Designing a minibinder against a bacterial HEPN domain-containing protein

This site on a bacterial HEPN domain-containing protein poses a mixed chemical problem. Aromatic and small nonpolar side chains lie among acidic and basic ones, so a binder must cover greasy surface while accommodating the charges around it.

Target sequence: MPDIDAARLFLTAGQRDLQALGNMLDAQAFPLEIFGFHAQQAVEKCLKSRLALAGREIPRSHNIRHLIVLLEEAGITADNLWDLVSLTAFAVQFRYESFEALDDDLDRPALFARIQGLVASCEGLLGE

Starting minibinder, 93 residues: SKSKKKKEKIEIIYEFAEKIAEKILEKIDFEDEELLEELANVFLFKIAKYFGLDEIYKMTPEELEKLLEKNEDELFKKLFDIAVKKVKKKLKQ

Structure prediction before any mutation:
Amino acid sequence: MPDIDAARLFLTAGQRDLQALGNMLDAQAFPLEIFGFHAQQAVEKCLKSRLALAGREIPRSHNIRHLIVLLEEAGITADNLWDLVSLTAFAVQFRYESFEALDDDLDRPALFARIQGLVASCEGLLGE
Amino acid sequence: SKSKKKKEKIEIIYEFAEKIAEKILEKIDFEDEELLEELANVFLFKIAKYFGLDEIYKMTPEELEKLLEKNEDELFKKLFDIAVKKVKKKLKQ
Repeated sequence: MPDIDAARLFLTAGQRDLQALGNMLDAQAFPLEIFGFHAQQAVEKCLKSRLALAGREIPRSHNIRHLIVLLEEAGITADNLWDLVSLTAFAVQFRYESFEALDDDLDRPALFARIQGLVASCEGLLGE
Repeated sequence: SKSKKKKEKIEIIYEFAEKIAEKILEKIDFEDEELLEELANVFLFKIAKYFGLDEIYKMTPEELEKLLEKNEDELFKKLFDIAVKKVKKKLKQ
């Protein structure tokens, strides 16, 4: 049974993360781990919104790969989401240190636009 | 389709990342299933960034597997330090 209230709650939270991303495009002003964290959160919440609309249980997982598999098991086309799986790394405290040591480059405008499209897709499903 | 090709590539990298994480944790004699999953996800990101997702997506699955195998020793060494730092933080908690 679809849970519209849960889907709206997750979408609202994802929209807030998207708003934060839009304010963090300047890599000189904002560390990669903070941008990456909000990017991961926005994607996670959009996927959880979709699972709620499908009437599925929502795991406490931050693992984007796991959420995509659950969407596929629910019969929802998720093939175009696999490029986002690597964002899971930003959800854990230890990984902040790893990213700062090895990589301070990310195409933030491109990722923001990608996530903006994902949020818009969820908005369309909820009539917003 | 392009989307199915992306899935196949990400799965290949994830399986490789998980194997490397298992080998490292075994080498340092540390067992933690939660940490293993965390390391696999970090390693997935690091490997994808190291070679570039755009370049990875241009490869066949076989070319990607050969690339990972060819670079296994270098990746193991680079990723080993990340795992050691994570274990040290877990022991302090």

All structures and outcomes here are computed, with a prediction rather than an experiment deciding each verdict.

Initially, binder helix 1 lies against the target's R65, E72 and W82, helix 2 crosses its V85 to V92 stretch, and helix 4 reaches its F94, E97 and L102. Every substitution is in the binder, and each mutant is made from and compared with the working design, the best so far.

1. What happens with K7Y, I82V, A83Y and K89H? Result: The mutant is a poorer predicted binder. In the starting design, K7 and K89 form salt bridges with target E72 and E97, I82 rests against target F94 and L102, and A83 has no steady partner. Giving up both charge pairs may be costly, but the mutant cannot be placed reliably, so its contacts are unknown.

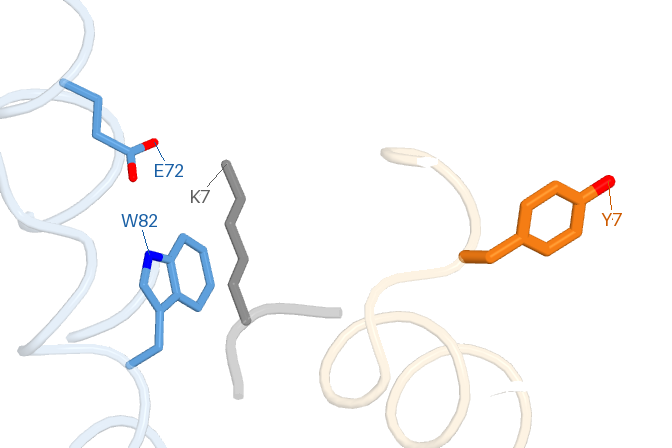
K7Y overlaid on the earlier pose near target E72 and W82, with the old side chain gray, the new one orange and target residues blue. Only one of the repeated predictions is pictured each time, with dashes for its possible hydrogen bonds; some don't hold up in repeat predictions, and the text doesn't count them.

2. How does the pair E11D and K86L fare? Result: It brings a large predicted gain and becomes the working design. In helix 1, the shorter D11 keeps the salt bridge to target R65 but leaves W82. In helix 4, L86 meets target Y96, whereas the lysine touched F94. Binder E38 also gains a hydrogen bond to that tyrosine and E34 pairs with target R95, although K7 loses target E72. A nonpolar leucine plausibly suits the aromatic ring, but neither substitution is tested alone.

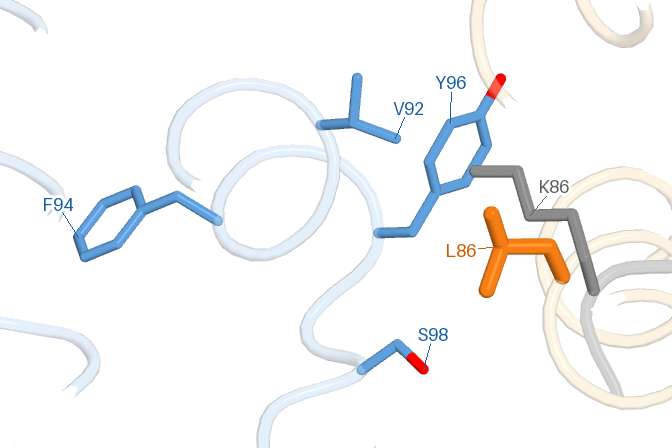
K86L beside target V92, F94, Y96 and S98.

3. What do L86Y and K90Y do in helix 4? Result: They are predicted to destabilize the complex greatly. Both old side chains lie against target Y96, with K90 also near the like-charged target R95. Removing that repulsion might seem useful, yet no dependable binding arrangement emerges to show why the tyrosines fare badly.

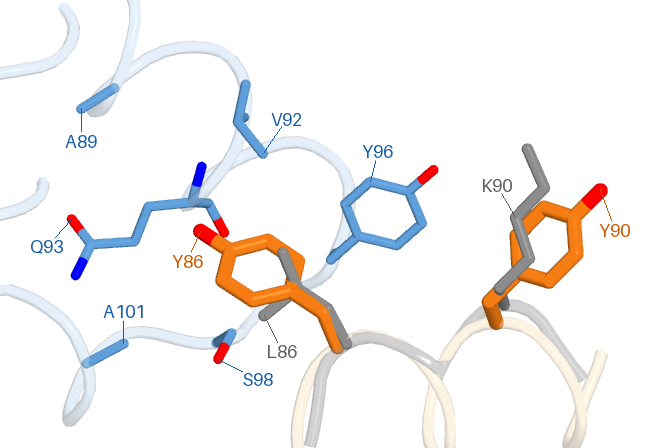
L86Y and K90Y overlaid on the earlier pose near target V92, Q93 and Y96.

4. What follows from S3W and Q93W, at opposite ends of the binder? Result: The mutant scores far below the working design. W3 adds target N80 to the serine's contact with D79, and W93 adds target R95 to the glutamine's contact with Y96. Meanwhile, binder F45 and K46 lose target L106 and L102, respectively. Extra contact at the edges may not repay a loosened center.

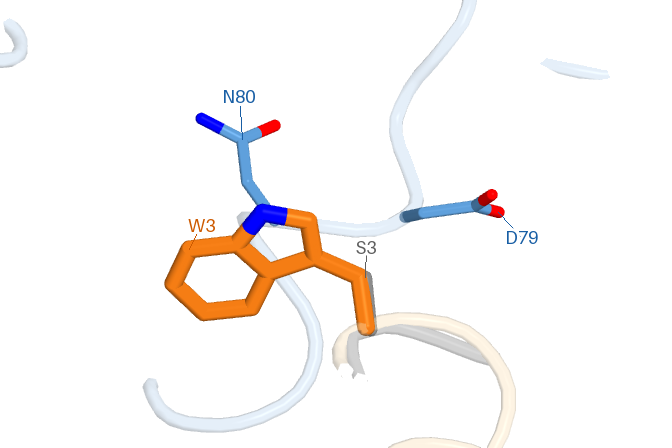
S3W beside target D79 and N80.

5. How do I10W, F45L, K46F and K49Y affect the complex? Result: The predicted loss is large. Beforehand, I10 touches target W82 and V85, and F45 sits in a patch including target A89, F90 and L102. K46 pairs with target D104, and both lysines hydrogen-bond to the target backbone. Aromatic rings may serve this acidic loop poorly, but the mutant's placement is too uncertain to assign blame.

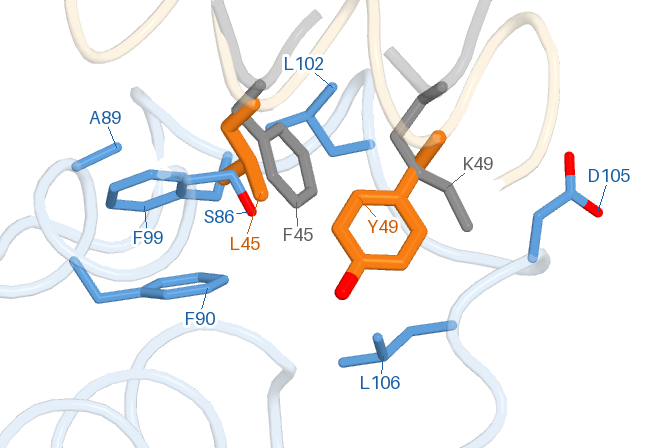
F45L and K49Y with target A89, F90, L102 and D105.

6. What is the effect of S3D and D11E in helix 1? Result: They are predicted to be helpful, and both carry forward. D3 touches target N80 as well as D79. The restored E11 rests on target W82 instead of pairing with R65. Binder K7 gains salt bridges to target E72 and D79, while I10 loses target V85. Those bridges may offset placing one aspartate beside another, though the two substitutions' effects cannot be separated.

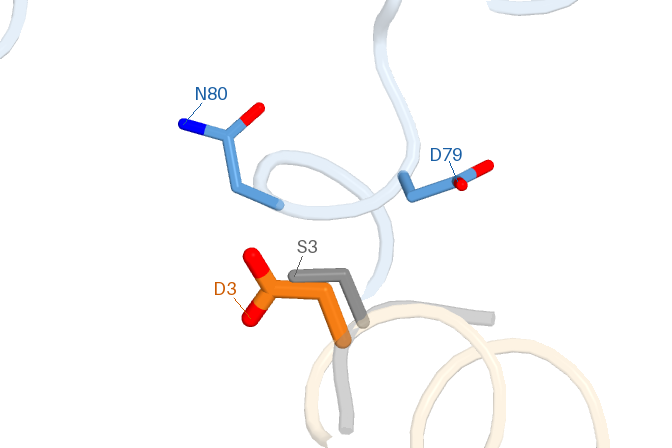
S3D beside target D79 and N80.

7. Where do I10F, L44R, Y57R and K85R leave the design? Result: It is a much poorer predicted binder. In the working design, I10 meets target W82, L44 covers target V85 and S86, Y57 grazes target D83, and K85 pairs with target E100. Burying arginine's charge at position 44 could be costly, but there is no trustworthy model of the new contacts.

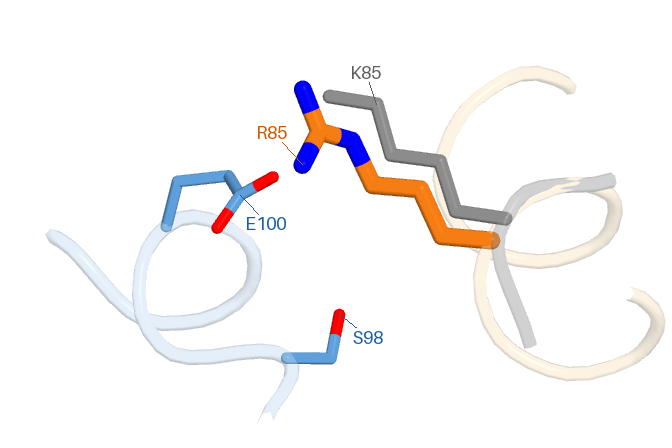
K85R overlaid on the earlier pose near target S98 and E100.

8. What comes of shortening two side chains with E38D and Q93N? Result: The pair is predicted to be harmless but offers no clear gain, so it is not kept. In helix 2, D38 preserves the glutamate's salt bridge to target R95 and hydrogen bond to Y96. Binder N93 lets go of that tyrosine, while L35 settles against it. Either acid length appears workable at position 38.

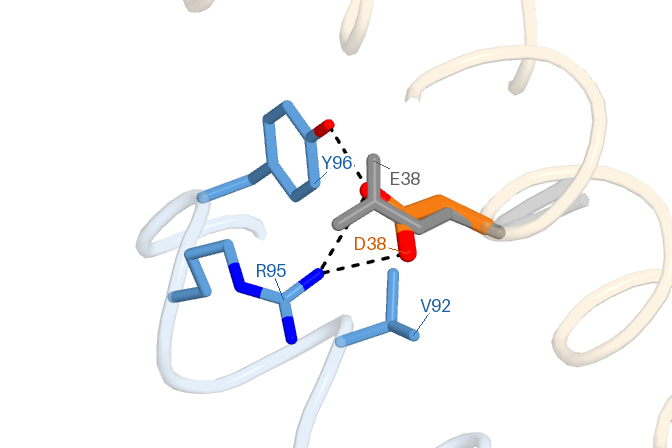
E38D with target V92, R95 and Y96.

9. How does a mutant with K4Y, E11H, V42Y and K90F compare? Result: It scores far below the working design, and the binder shifts. Positions 4 and 11 lose target D79 and W82. Position 42 moves from target A89 and V92 to S98, and position 90 from target Y96 to Q93. Salt bridges from binder K7 to target D79, and from E34 and E38 to target R95, disappear. The tyrosine may be too bulky for the valine's place, though any of the four could drive the shift.

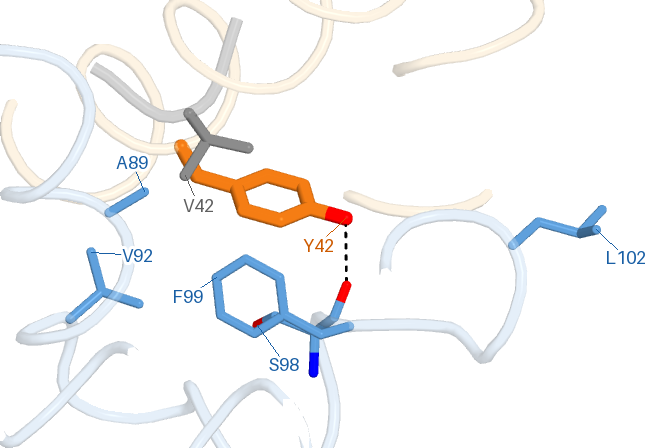
V42Y with target A89, V92, S98, F99 and L102.

10. What about L44W with K90L? Result: This combination is predicted to be very harmful. It replaces the leucine lying on target V85 and S86, and the lysine beside target R95 and Y96. Tryptophan could crowd helix 2 against the target, but with no convincing bound structure, that remains a guess.

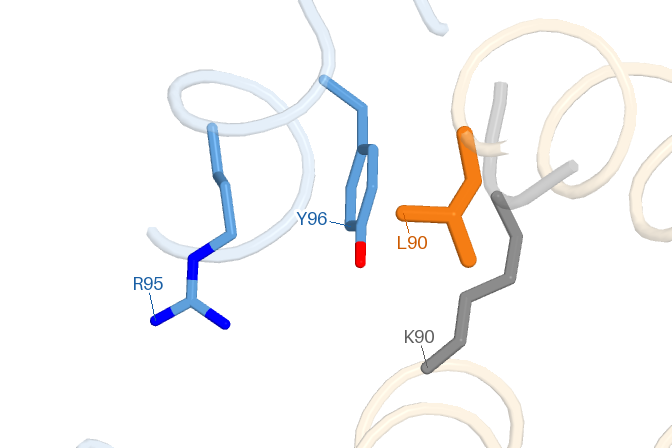
K90L near target R95 and Y96.

11. What do L35F, N41F, A48I and L86F bring? Result: They are predicted to stabilize the complex, and all four enter the working design. F35 lies against target Y96, which the leucine only brushed. F41 extends the asparagine's contact with target T88 to N63, R65 and V85, and I48 just reaches target S86, where alanine had no steady contact. F86 keeps target Y96 and adds V92, Q93, S98 and A101. Broader nonpolar coverage probably outweighs the lost bridge from binder K85 to target E100, but the credit belongs to the set.

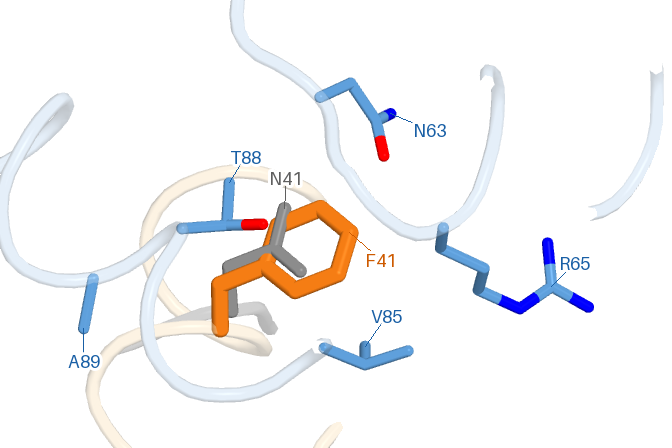
N41F with target N63, R65, V85, T88 and A89.

12. How does the design respond to F45K and Q93E? Result: There is a predicted loss. K45 retains the ring's contacts with target A89, F90 and L102 but not S86, and E93 leaves target Y96. Binder L44 also loses target V85, and K49 its hydrogen bond to the target D105 backbone. A charge in this largely nonpolar patch is a plausible cause, though the glutamate may contribute.

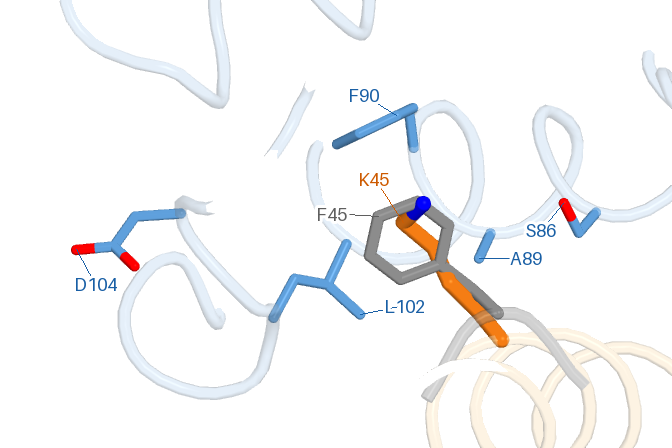
F45K among target S86, A89, F90, L102 and D104.

13. What changes with F41N, L64F, E65K and L91K? Result: The mutant scores about level with the working design, which stays. N41 retreats to target T88 alone, while binder I10 regains target V85. The three helix 4 positions have no steady target contact before or after. The broad reach of F41 therefore seems dispensable, unless the other substitutions compensate.

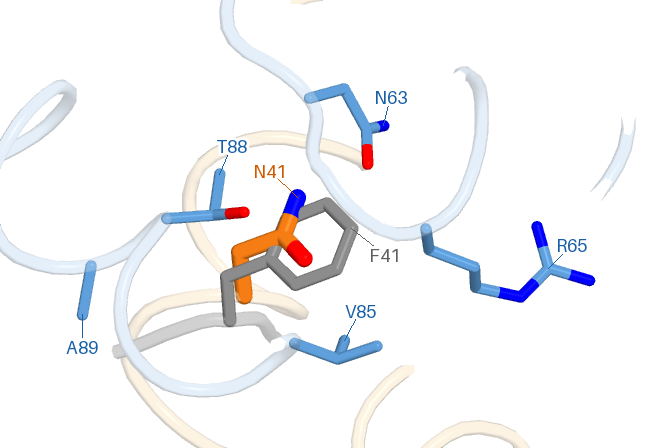
F41N with target N63, R65, V85, T88 and A89.

14. How do F35G and E37K play out in helix 2? Result: A large predicted loss follows. Glycine gives up the ring contact with target Y96, and K37 loses the glutamate's hydrogen bond to target N63. Binder F86 also slips from target Q93 and S98, and new contacts, including a bridge from E11 to target R65, do not make up the difference. Glycine may additionally weaken the helix, but its effect cannot be separated from the charge reversal.

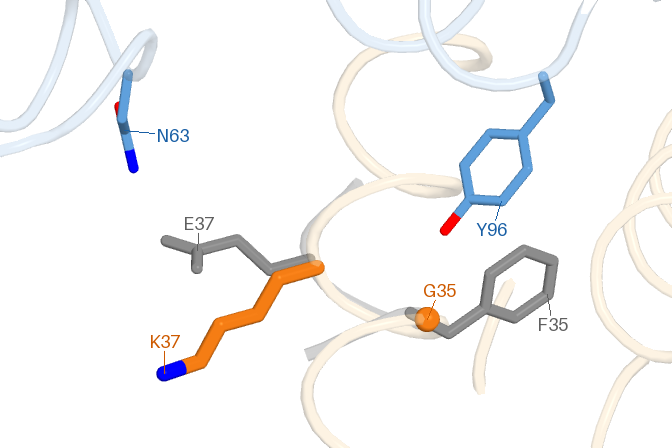
F35G and E37K with target N63 and Y96.

15. What happens when K46S and K89L replace two lysines? Result: The mutant is a poorer predicted binder. S46 loses the salt bridge to target D104 and only skims L102. L89 touches target S98, giving up Y96, E97 and a backbone hydrogen bond. Long, positively charged side chains seem to suit this acidic loop, although neither lysine is tested alone.

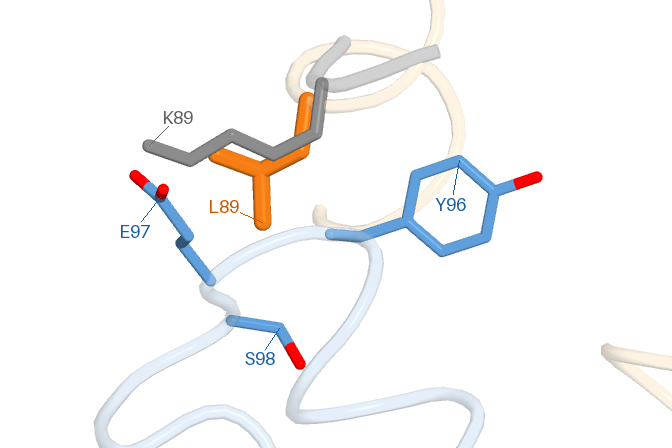
K89L beside target Y96, E97 and S98.

16. What is the outcome of F45M and I82L? Result: The pair scores below the working design. M45 keeps the phenylalanine's target partners, S86, A89, F90 and L102, and adds L87. L82 rests on target A101, which isoleucine scarcely reached. These contacts do not explain the loss, though a rigid ring may fit position 45 better than a flexible chain.

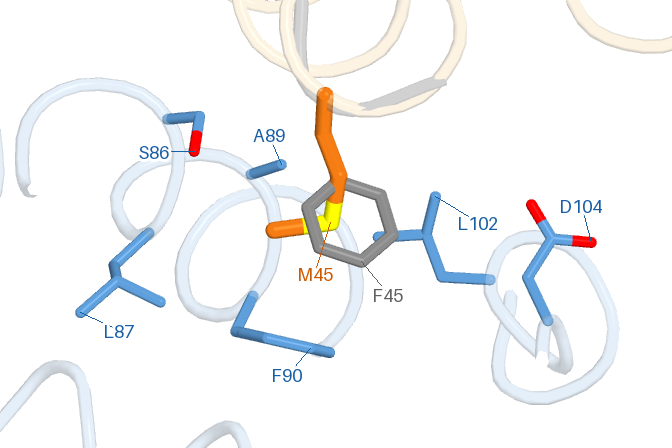
F45M among target S86, L87, A89, F90 and L102.

The best design overall is mutant 11, a far better predicted binder than the start, with a confidently modelled interface. Its net substitutions are S3D, L35F, N41F, A48I and K86F.

Final sequence: SKDKKKKEKIEIIYEFAEKIAEKILEKIDFEDEEFLEELAFVFLFKIIKYFGLDEIYKMTPEELEKLLEKNEDELFKKLFDIAVKFVKKKLKQ

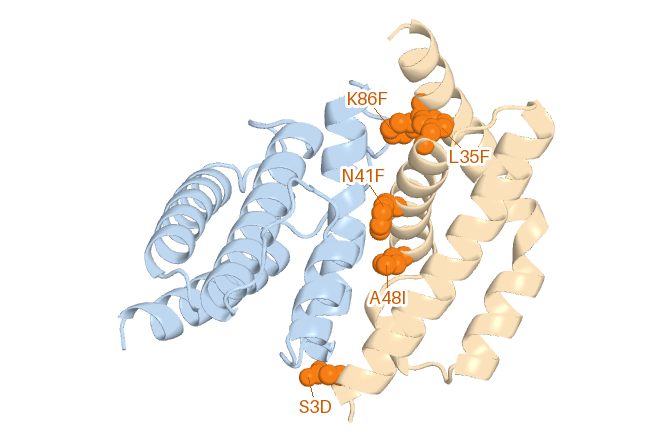
The final complex, with the target pale blue, the binder pale orange and side chains that differ from the start as orange spheres.

The predictions favor a nonpolar center on helix 2, with compact V42, aliphatic L44 and aromatic F45 covering the target from V85 to V92. They also favor hydrophobic side chains around target Y96, supplied by binder F35 and F86, while position 41 appears to accept phenylalanine or asparagine. Because substitutions always come in groups, these preferences are inferences.

Around that center, the favored binder places acids at 34 and 38 against target R95, a hydrogen-bond acceptor at 37 for target N63, and lysine at 7 for target E72 and D79. Lysines at 46, 49 and 89 line the target's acidic loop. The predictions argue against charge at 44 or 45, much bulkier residues at 10, 42 or 44, glycine at 35 together with lysine at 37, and trading well-paired lysines for uncharged side chains.